The target is a carbonic anhydrase from Methanolacinia, possibly one domain of it; enzymes of this family interconvert carbon dioxide and bicarbonate.

Target: MIDAFIEGNKKFVEKEFRRKKDHYSSLSKGQSPRSLWITCSDSRVNPERITSAEAGEIFVHRNIGNIVPEDDLNIATVLEYAVNHLKVGQIVICGHSNCGAMKALVSKGSTGDQYIPQWLEEAKPAAENAVSRGCPEKMKTLEIENIKHQLENLKKYYMVRDAIDQGRLEVHGMYYDLETGLIEEVA

The binder is a minibinder of 86 residues.

Starting design: GKVVIELPEDDEEMEKAVKKGIKEAKELVKEYPGKRIYLILKFYDENGNLKRVGSFLPDDFERLLRRARKYRKEFKYAKLELLVVN

Nothing here has been tested in the lab: the structures, and every effect on binding, are a model's predictions.

The starting design lays strands 2, 3 and 4 and helix 2 against the target. On strand 2, R36 forms salt bridges with the target's D162 and D165, while Y38 lies against Y158, R161 and D162 and hydrogen-bonds to D162. On strand 3, R52 pairs with D71, V53 meets L73, and S55 holds the backbone of Y158. From helix 2, R63 and R67 reach an acidic patch made of E70, D71 and E122. L83, on strand 4, covers Y158. Each mutation below is made on the best design so far.

**Candidate 1: positions 51, 67, 71 and 83**

Q: Four mutations arrive together: K to E at position 51, R to A at 67, Y to L at 71 and L to V at 83. K51 grazes the target's L73, R67 forms salt bridges with E70, D71 and E122, Y71 brushes D71 and E122, and L83 rests on Y158. What happens?

A: The predicted effect is strongly negative, and the starting design remains the best so far. The model finds no reliable placement for this candidate, so there are no new contacts to read. One likely factor is the loss of R67's positive charge facing three acids, but the four mutations cannot be separated.

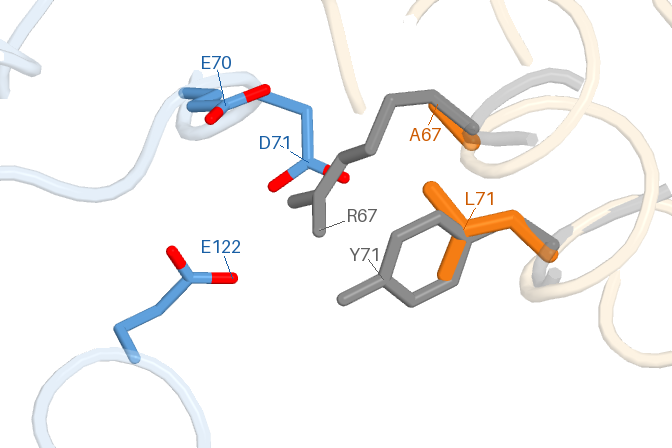
R to A at position 67 and Y to L at position 71, with the old side chains in gray, the new ones in orange and the target's E70, D71 and E122 in blue. In every panel, a dashed line is a polar contact in that particular model; the text goes by what most predictions agree on, which may be fewer bonds.

**Candidate 2: position 71**

Q: Y to H at position 71, on helix 2, is the only mutation. The tyrosine only skims the target's D71 and E122. Does histidine do more?

A: The predicted effect is positive, and this becomes the best design so far. H71 now sits against D71 and hydrogen-bonds to it, which probably helps, since a polar ring suits an acidic neighbor. There are costs elsewhere: R36 loses its salt bridge with D165, and R52 its hydrogen bond to the backbone of D71.

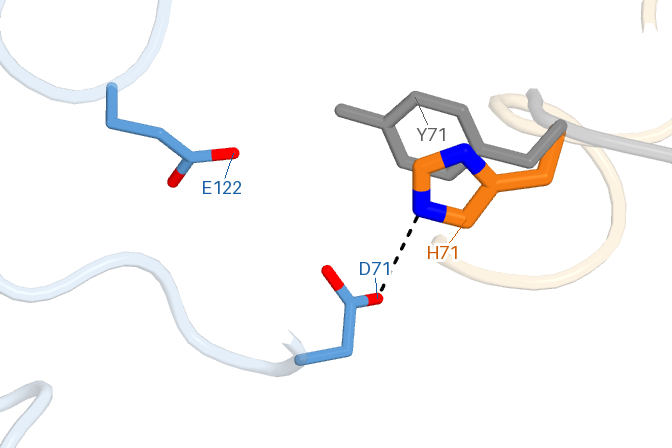
Y to H at position 71, near the target's D71 and E122.

**Candidate 3: position 38**

Q: Y to L at position 38, on strand 2, is tried alone. Y38 touches the target's Y158, R161 and D162, with a hydrogen bond to D162. Can a greasy side chain stand in?

A: No: the predicted effect is strongly negative, and the best design so far is unchanged. L38 still meets Y158 but loses R161 and D162. Leucine has no hydroxyl to hydrogen-bond with D162, a likely reason for the drop. Nearby, S55 also lets go of the Y158 backbone.

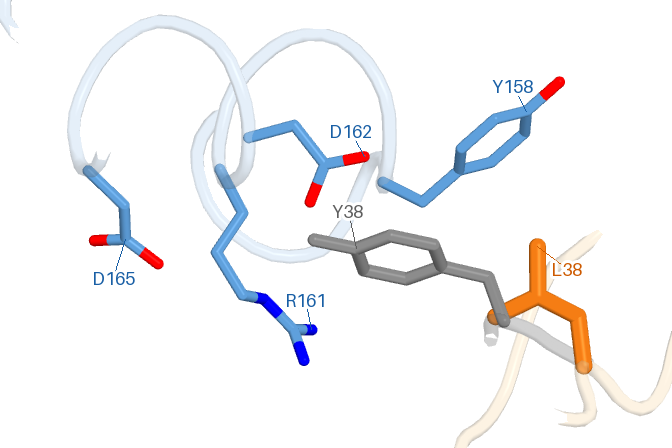
Y to L at position 38, near the target's Y158, R161, D162 and D165.

**Candidate 4: positions 38, 63, 71 and 83**

Q: This candidate combines Y to F at position 38, R to L at 63, H to F at 71 and L to R at 83. Y38 hydrogen-bonds to the target's D162, R63 pairs with E70 and lies along K156, H71 hydrogen-bonds to D71, and L83 covers Y158. How does the set fare?

A: The predicted effect is strongly negative, so the best design so far stands. Again the model cannot settle the binder in place, and no new contacts can be described. Three of the mutations remove polar or charged groups that have polar partners, which may contribute; no single one can be blamed.

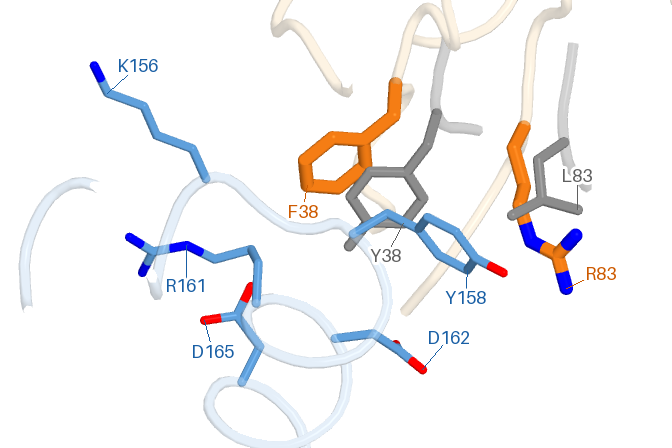
Y to F at position 38 and L to R at position 83, near the target's K156, Y158, R161, D162 and D165.

**Candidate 5: positions 55 and 63**

Q: S to T at position 55, on strand 3, joins R to E at 63, on helix 2. S55 touches the target's Y157 and Y158 and hydrogen-bonds to the Y158 backbone. R63 pairs with E70. What does the pair do?

A: The predicted effect is negative, and the candidate is not carried forward. T55 keeps the serine's contacts and adds a hydrogen bond to the backbone of K156. E63, however, now sits near E70, and two negative charges repel, a plausible reason for the loss. R67 also gives up its salt bridges with D71 and E122, while K70 gains pairings with E70 and D71.

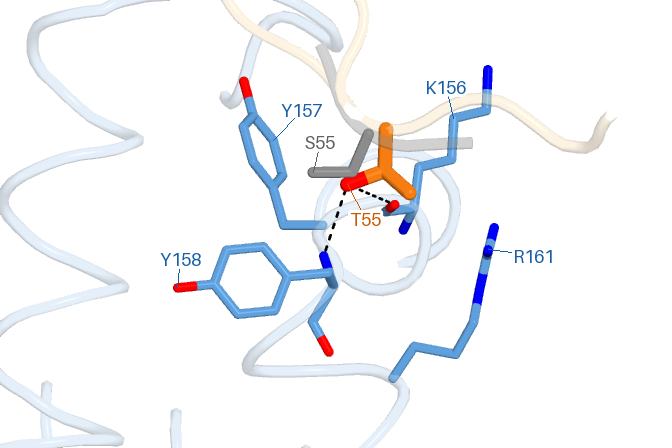
S to T at position 55, near the target's K156, Y157, Y158 and R161.

**Candidate 6: positions 40, 67, 83 and 85**

Q: Here I to Y at position 40, R to N at 67, L to F at 83 and V to H at 85 come together. I40 and L83 rest on the target's Y158, R67 pairs with E70, D71 and E122, and V85 just reaches D162. Does the new mix hold?

A: The predicted effect is strongly negative; the best design so far stays. Y40 and H85 both meet Y158, but F83 has no lasting contact. N67 keeps only a hydrogen bond to D71. Neutral asparagine cannot form salt bridges with the acids, which may matter here, though the mutations are not isolated.

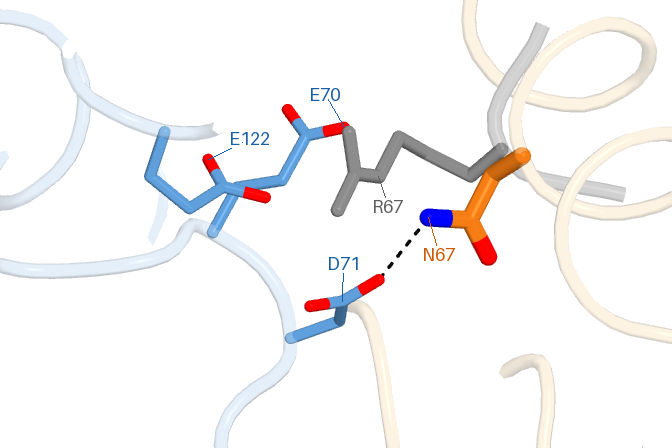
R to N at position 67, near the target's E70, D71 and E122.

**Candidate 7: position 52**

Q: R to I at position 52, on strand 3, is made alone. R52 lies against the target's D71. Is its charge needed?

A: It seems so: the predicted effect is negative, and the arginine stays in the best design so far. I52 still touches D71, but it has no charge to offer an acid, which probably explains the loss. R36 regains its salt bridge with D165, and that does not make up for it.

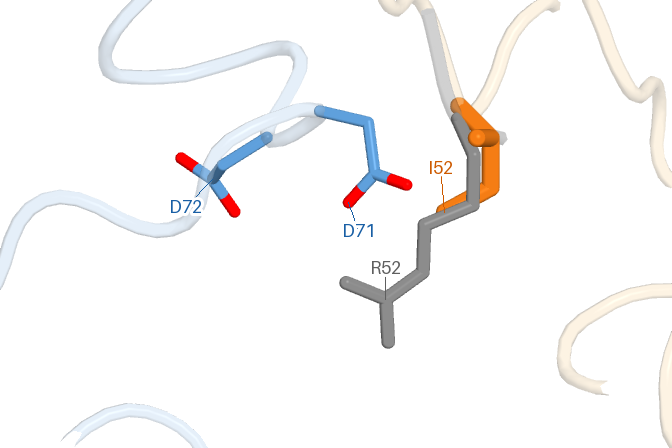
R to I at position 52, near the target's D71 and D72.

**Candidate 8: positions 27 and 67**

Q: E to I at position 27, on helix 1, comes with R to N at 67, on helix 2. E27 touches nothing on the target; R67 pairs with E70, D71 and E122. What follows?

A: The predicted effect is strongly negative, with no change to the best design so far. I27 stays clear of the target, and N67 again has just a hydrogen bond to D71. The lost salt bridges are a likely cause, although position 27 changes too. R36 also trades D162 for D165, and Y38 loses its hydrogen bond to D162.

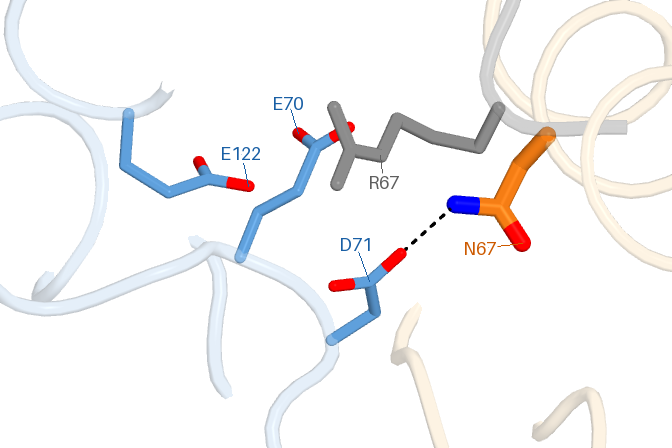
R to N at position 67, near the target's E70, D71 and E122.

**Candidate 9: positions 20, 29, 61 and 75**

Q: K to E at position 20, V to I at 29, F to H at 61 and F to E at 75 are all made away from the interface. None of the old residues touches the target. Can such mutations matter?

A: The predicted effect is negative, and the best design so far is kept. The new residues make no contact either. Y38 loses its contact with D162, while R36 gains D165 and leaves Q166. These shifts do not clearly explain the result.

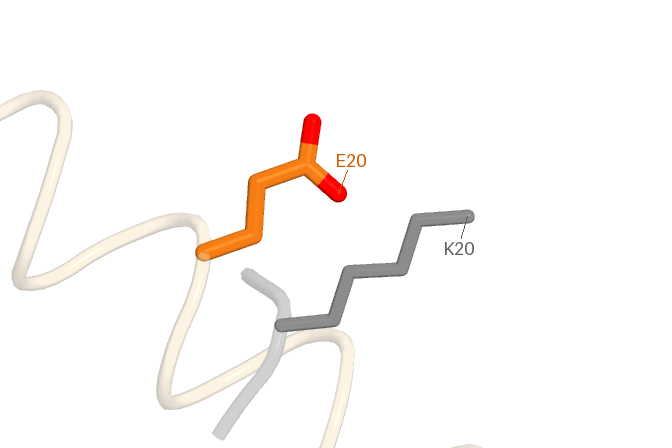
K to E at position 20, with no target residue close enough to be drawn.

**Candidate 10: position 51**

Q: K to I at position 51, on strand 3, is the sole mutation. K51 grazes the target's L73, a hydrophobic residue. Does isoleucine suit it better?

A: Not by this model: the predicted effect is negative, and the lysine remains. I51 merely grazes L73 as well. Farther off, R36 swaps D162 for D165 and Y38 loses its hydrogen bond to D162. Nothing at position 51 itself accounts for the outcome.

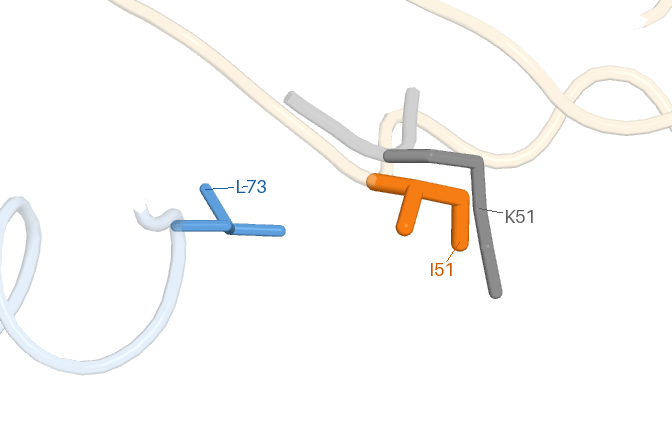
K to I at position 51, near the target's L73.

**Candidate 11: positions 52 and 63**

Q: R to N at position 52 is paired with R to K at 63. R52 lies against the target's D71; R63 pairs with E70 and rests along K156. Is the interface this sensitive?

A: The predicted effect is strongly negative, and the best design so far holds. The model gives no dependable placement, so new contacts are unknown. Losing the positive charge at 52 may contribute, as lysine at 63 keeps its charge, but the two are not separated.

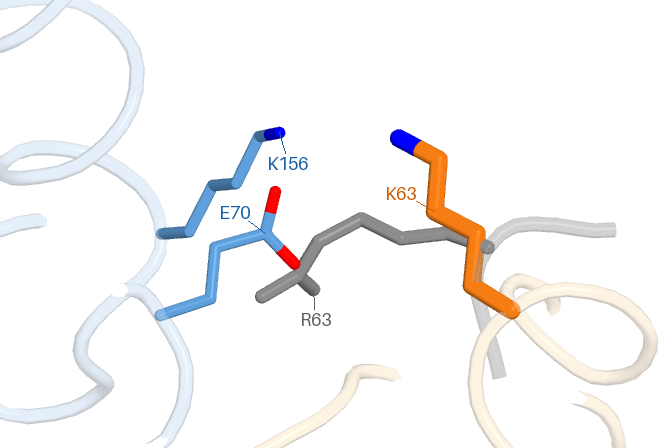
R to K at position 63, near the target's E70 and K156.

**Candidate 12: position 83**

Q: L to M at position 83, on strand 4, is made alone. L83 covers the target's Y158. Does methionine serve as well?

A: The predicted effect is neutral, so the best design so far keeps its leucine. M83 covers Y158 too. Both side chains are hydrophobic and similar in size, which fits the result.

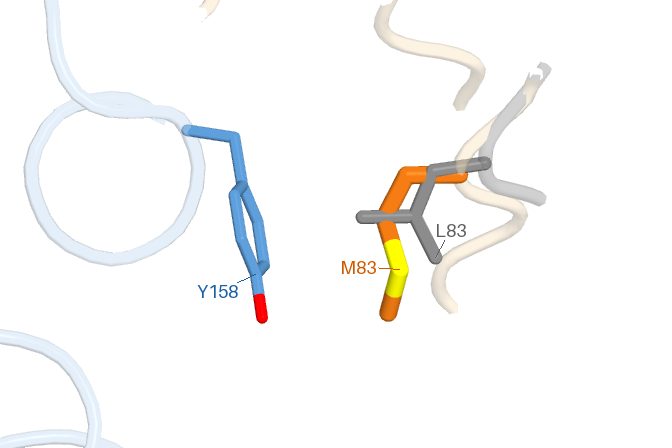
L to M at position 83, near the target's Y158.

**Candidate 13: positions 56 and 85**

Q: F to Y at position 56, on strand 3, joins V to T at 85, on strand 4. F56 does not touch the target, and V85 only just reaches D162. What do two added hydroxyls bring?

A: The predicted effect is positive, and this is now the best design so far. T85 rests on Y158 and hydrogen-bonds to D162, something valine cannot do and a likely part of the gain. Y56 grazes E70 and D71. R36 regains D165, while H71 loses its hydrogen bond to D71. The mutations share the credit.

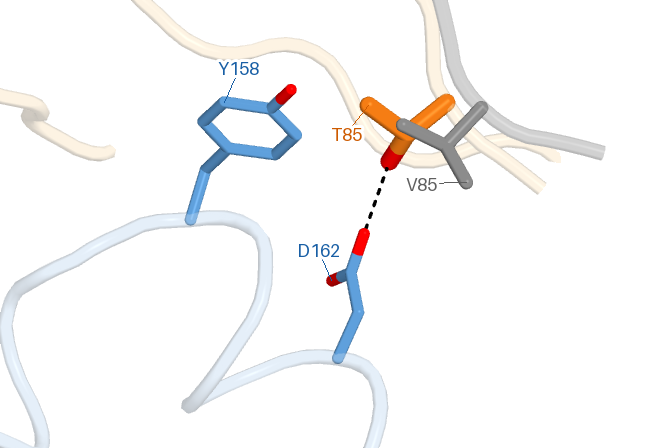
V to T at position 85, near the target's Y158 and D162.

**Candidate 14: positions 5, 53, 60 and 71**

Q: I to V at position 5, V to L at 53, D to E at 60 and H to Y at 71 come together. I5 touches nothing on the target, V53 meets L73 and pairs with D71 through the backbone, D60 forms a salt bridge with R161, and H71 grazes D71. What changes?

A: The predicted effect is positive, and all four mutations are carried forward. L53 and E60 keep their predecessors' contacts, and Y71 brushes D71 and E122. R52 regains its hydrogen bond to the D71 backbone, while L50 loses L73. Leucine's larger hydrophobic side chain may suit L73, but no mutation is isolated.

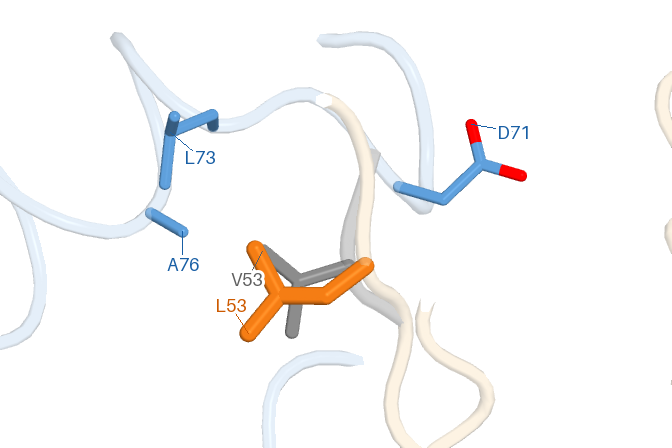
V to L at position 53, near the target's D71, L73 and A76.

**Candidate 15: positions 53 and 55**

Q: L to R at position 53 and S to T at 55 are neighbors on strand 3. L53 rests on the target's L73; S55 touches Y157 and Y158 and holds the Y158 backbone. Does the strand tolerate both?

A: The predicted effect is strongly negative, and the best design so far remains. R53 keeps its backbone pairing with D71 but drops L73, perhaps because a charged group is a poor match for a hydrophobic one. T55 adds the backbone of K156 and loses Y157. R52 also loses its hydrogen bond to the D71 backbone.

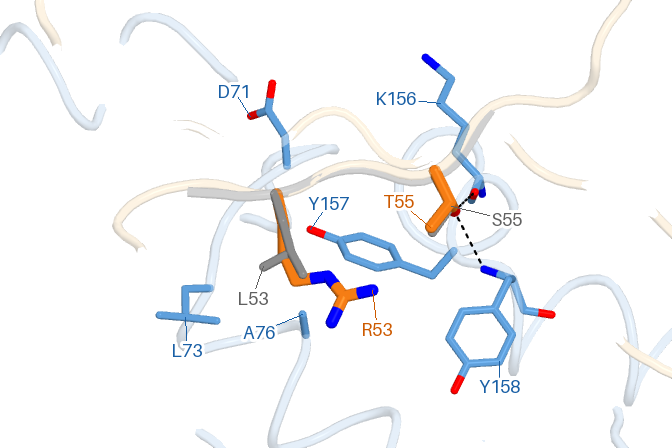
L to R at position 53 and S to T at position 55, near the target's D71, L73, A76, K156, Y157 and Y158.

**Candidate 16: positions 56, 60, 63 and 71**

Q: Y to F at position 56, E to Q at 60, R to N at 63 and Y to K at 71 are combined. Y56 grazes the target's E70 and D71, E60 pairs with R161, R63 pairs with E70, and Y71 grazes D71 and E122. What is the result?

A: The predicted effect is strongly negative, and none of the four is kept. F56 and N63 touch nothing, Q60 has a hydrogen bond to R161 in place of the salt bridge, and K71 grazes only D71. Losing two charged pairs is a likely cause, with the shares unknown.

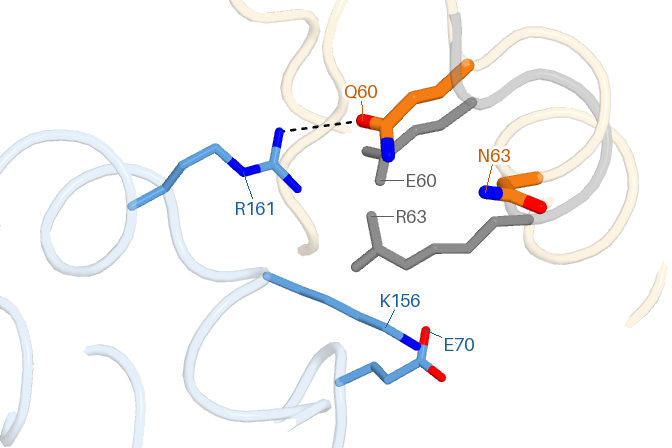
R to N at position 63 and E to Q at position 60, near the target's E70, K156 and R161.

**Candidate 17: position 55**

Q: S to P at position 55, on strand 3, stands alone. S55 touches the target's Y157 and Y158, and its side chain hydrogen-bonds to the Y158 backbone. Can proline replace it?

A: The predicted effect is strongly negative, and S55 stays. The model no longer places the binder with any certainty. Proline's side chain cannot make the serine's hydrogen bond, which probably contributes.

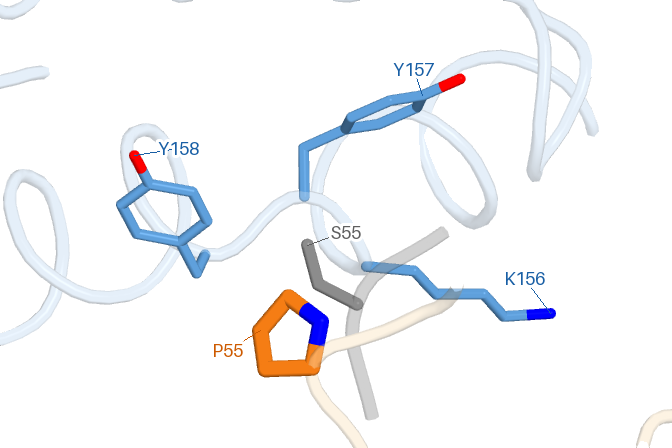
S to P at position 55, near the target's K156, Y157 and Y158.

**The best design overall**

Candidate 14 gives the best design overall, and its predicted improvement over the starting design is large. It differs from the start at positions 5, 53, 56, 60 and 85; position 71 is back to tyrosine.

Best design: GKVVVELPEDDEEMEKAVKKGIKEAKELVKEYPGKRIYLILKFYDENGNLKRLGSYLPDEFERLLRRARKYRKEFKYAKLELLVTN

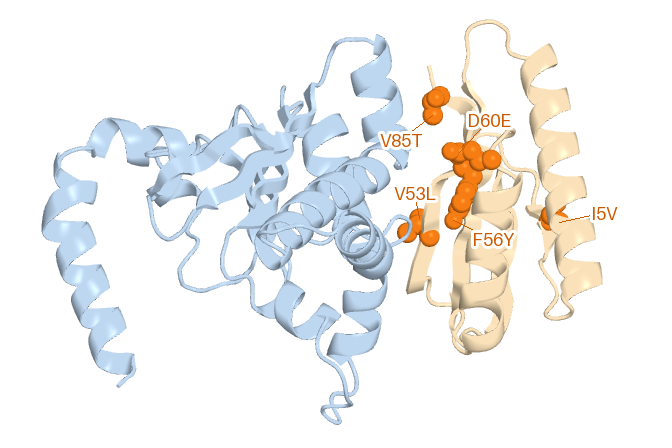
The whole complex, with the target in pale blue, the binder in pale orange, and the side chains that differ from the start (V5, L53, Y56, E60 and T85) as orange spheres.

**What this target wants from a binder**

The predictions favor matching each patch of the target with its chemical opposite or its like. The acids E70, D71 and E122 call for arginine at positions 52, 63 and 67. Isoleucine at 52 is negative on its own; the replacements at 63 and 67 all lose, but always in company. D162 and D165 are met by R36, which is never mutated, and D162 also by hydroxyls at 38 and 85. Y38 has the clearest support, since leucine there is strongly negative alone; the case for T85 is shared with Y56.

Around Y158, position 83 wants a hydrophobic side chain, with leucine and methionine predicted equal. Position 55 favors serine: proline alone is strongly negative, and threonine appears only in losing pairs. L73 appears to want a hydrophobic partner at 53, and R161 an acid at 60, though both lessons come from combined mutations.

Avoid removing positive charge near the acids or placing negative charge there. Leave K51 alone, even though its contacts do not show why. Position 71 stays open: histidine helps in one setting, and tyrosine returns within a winning group.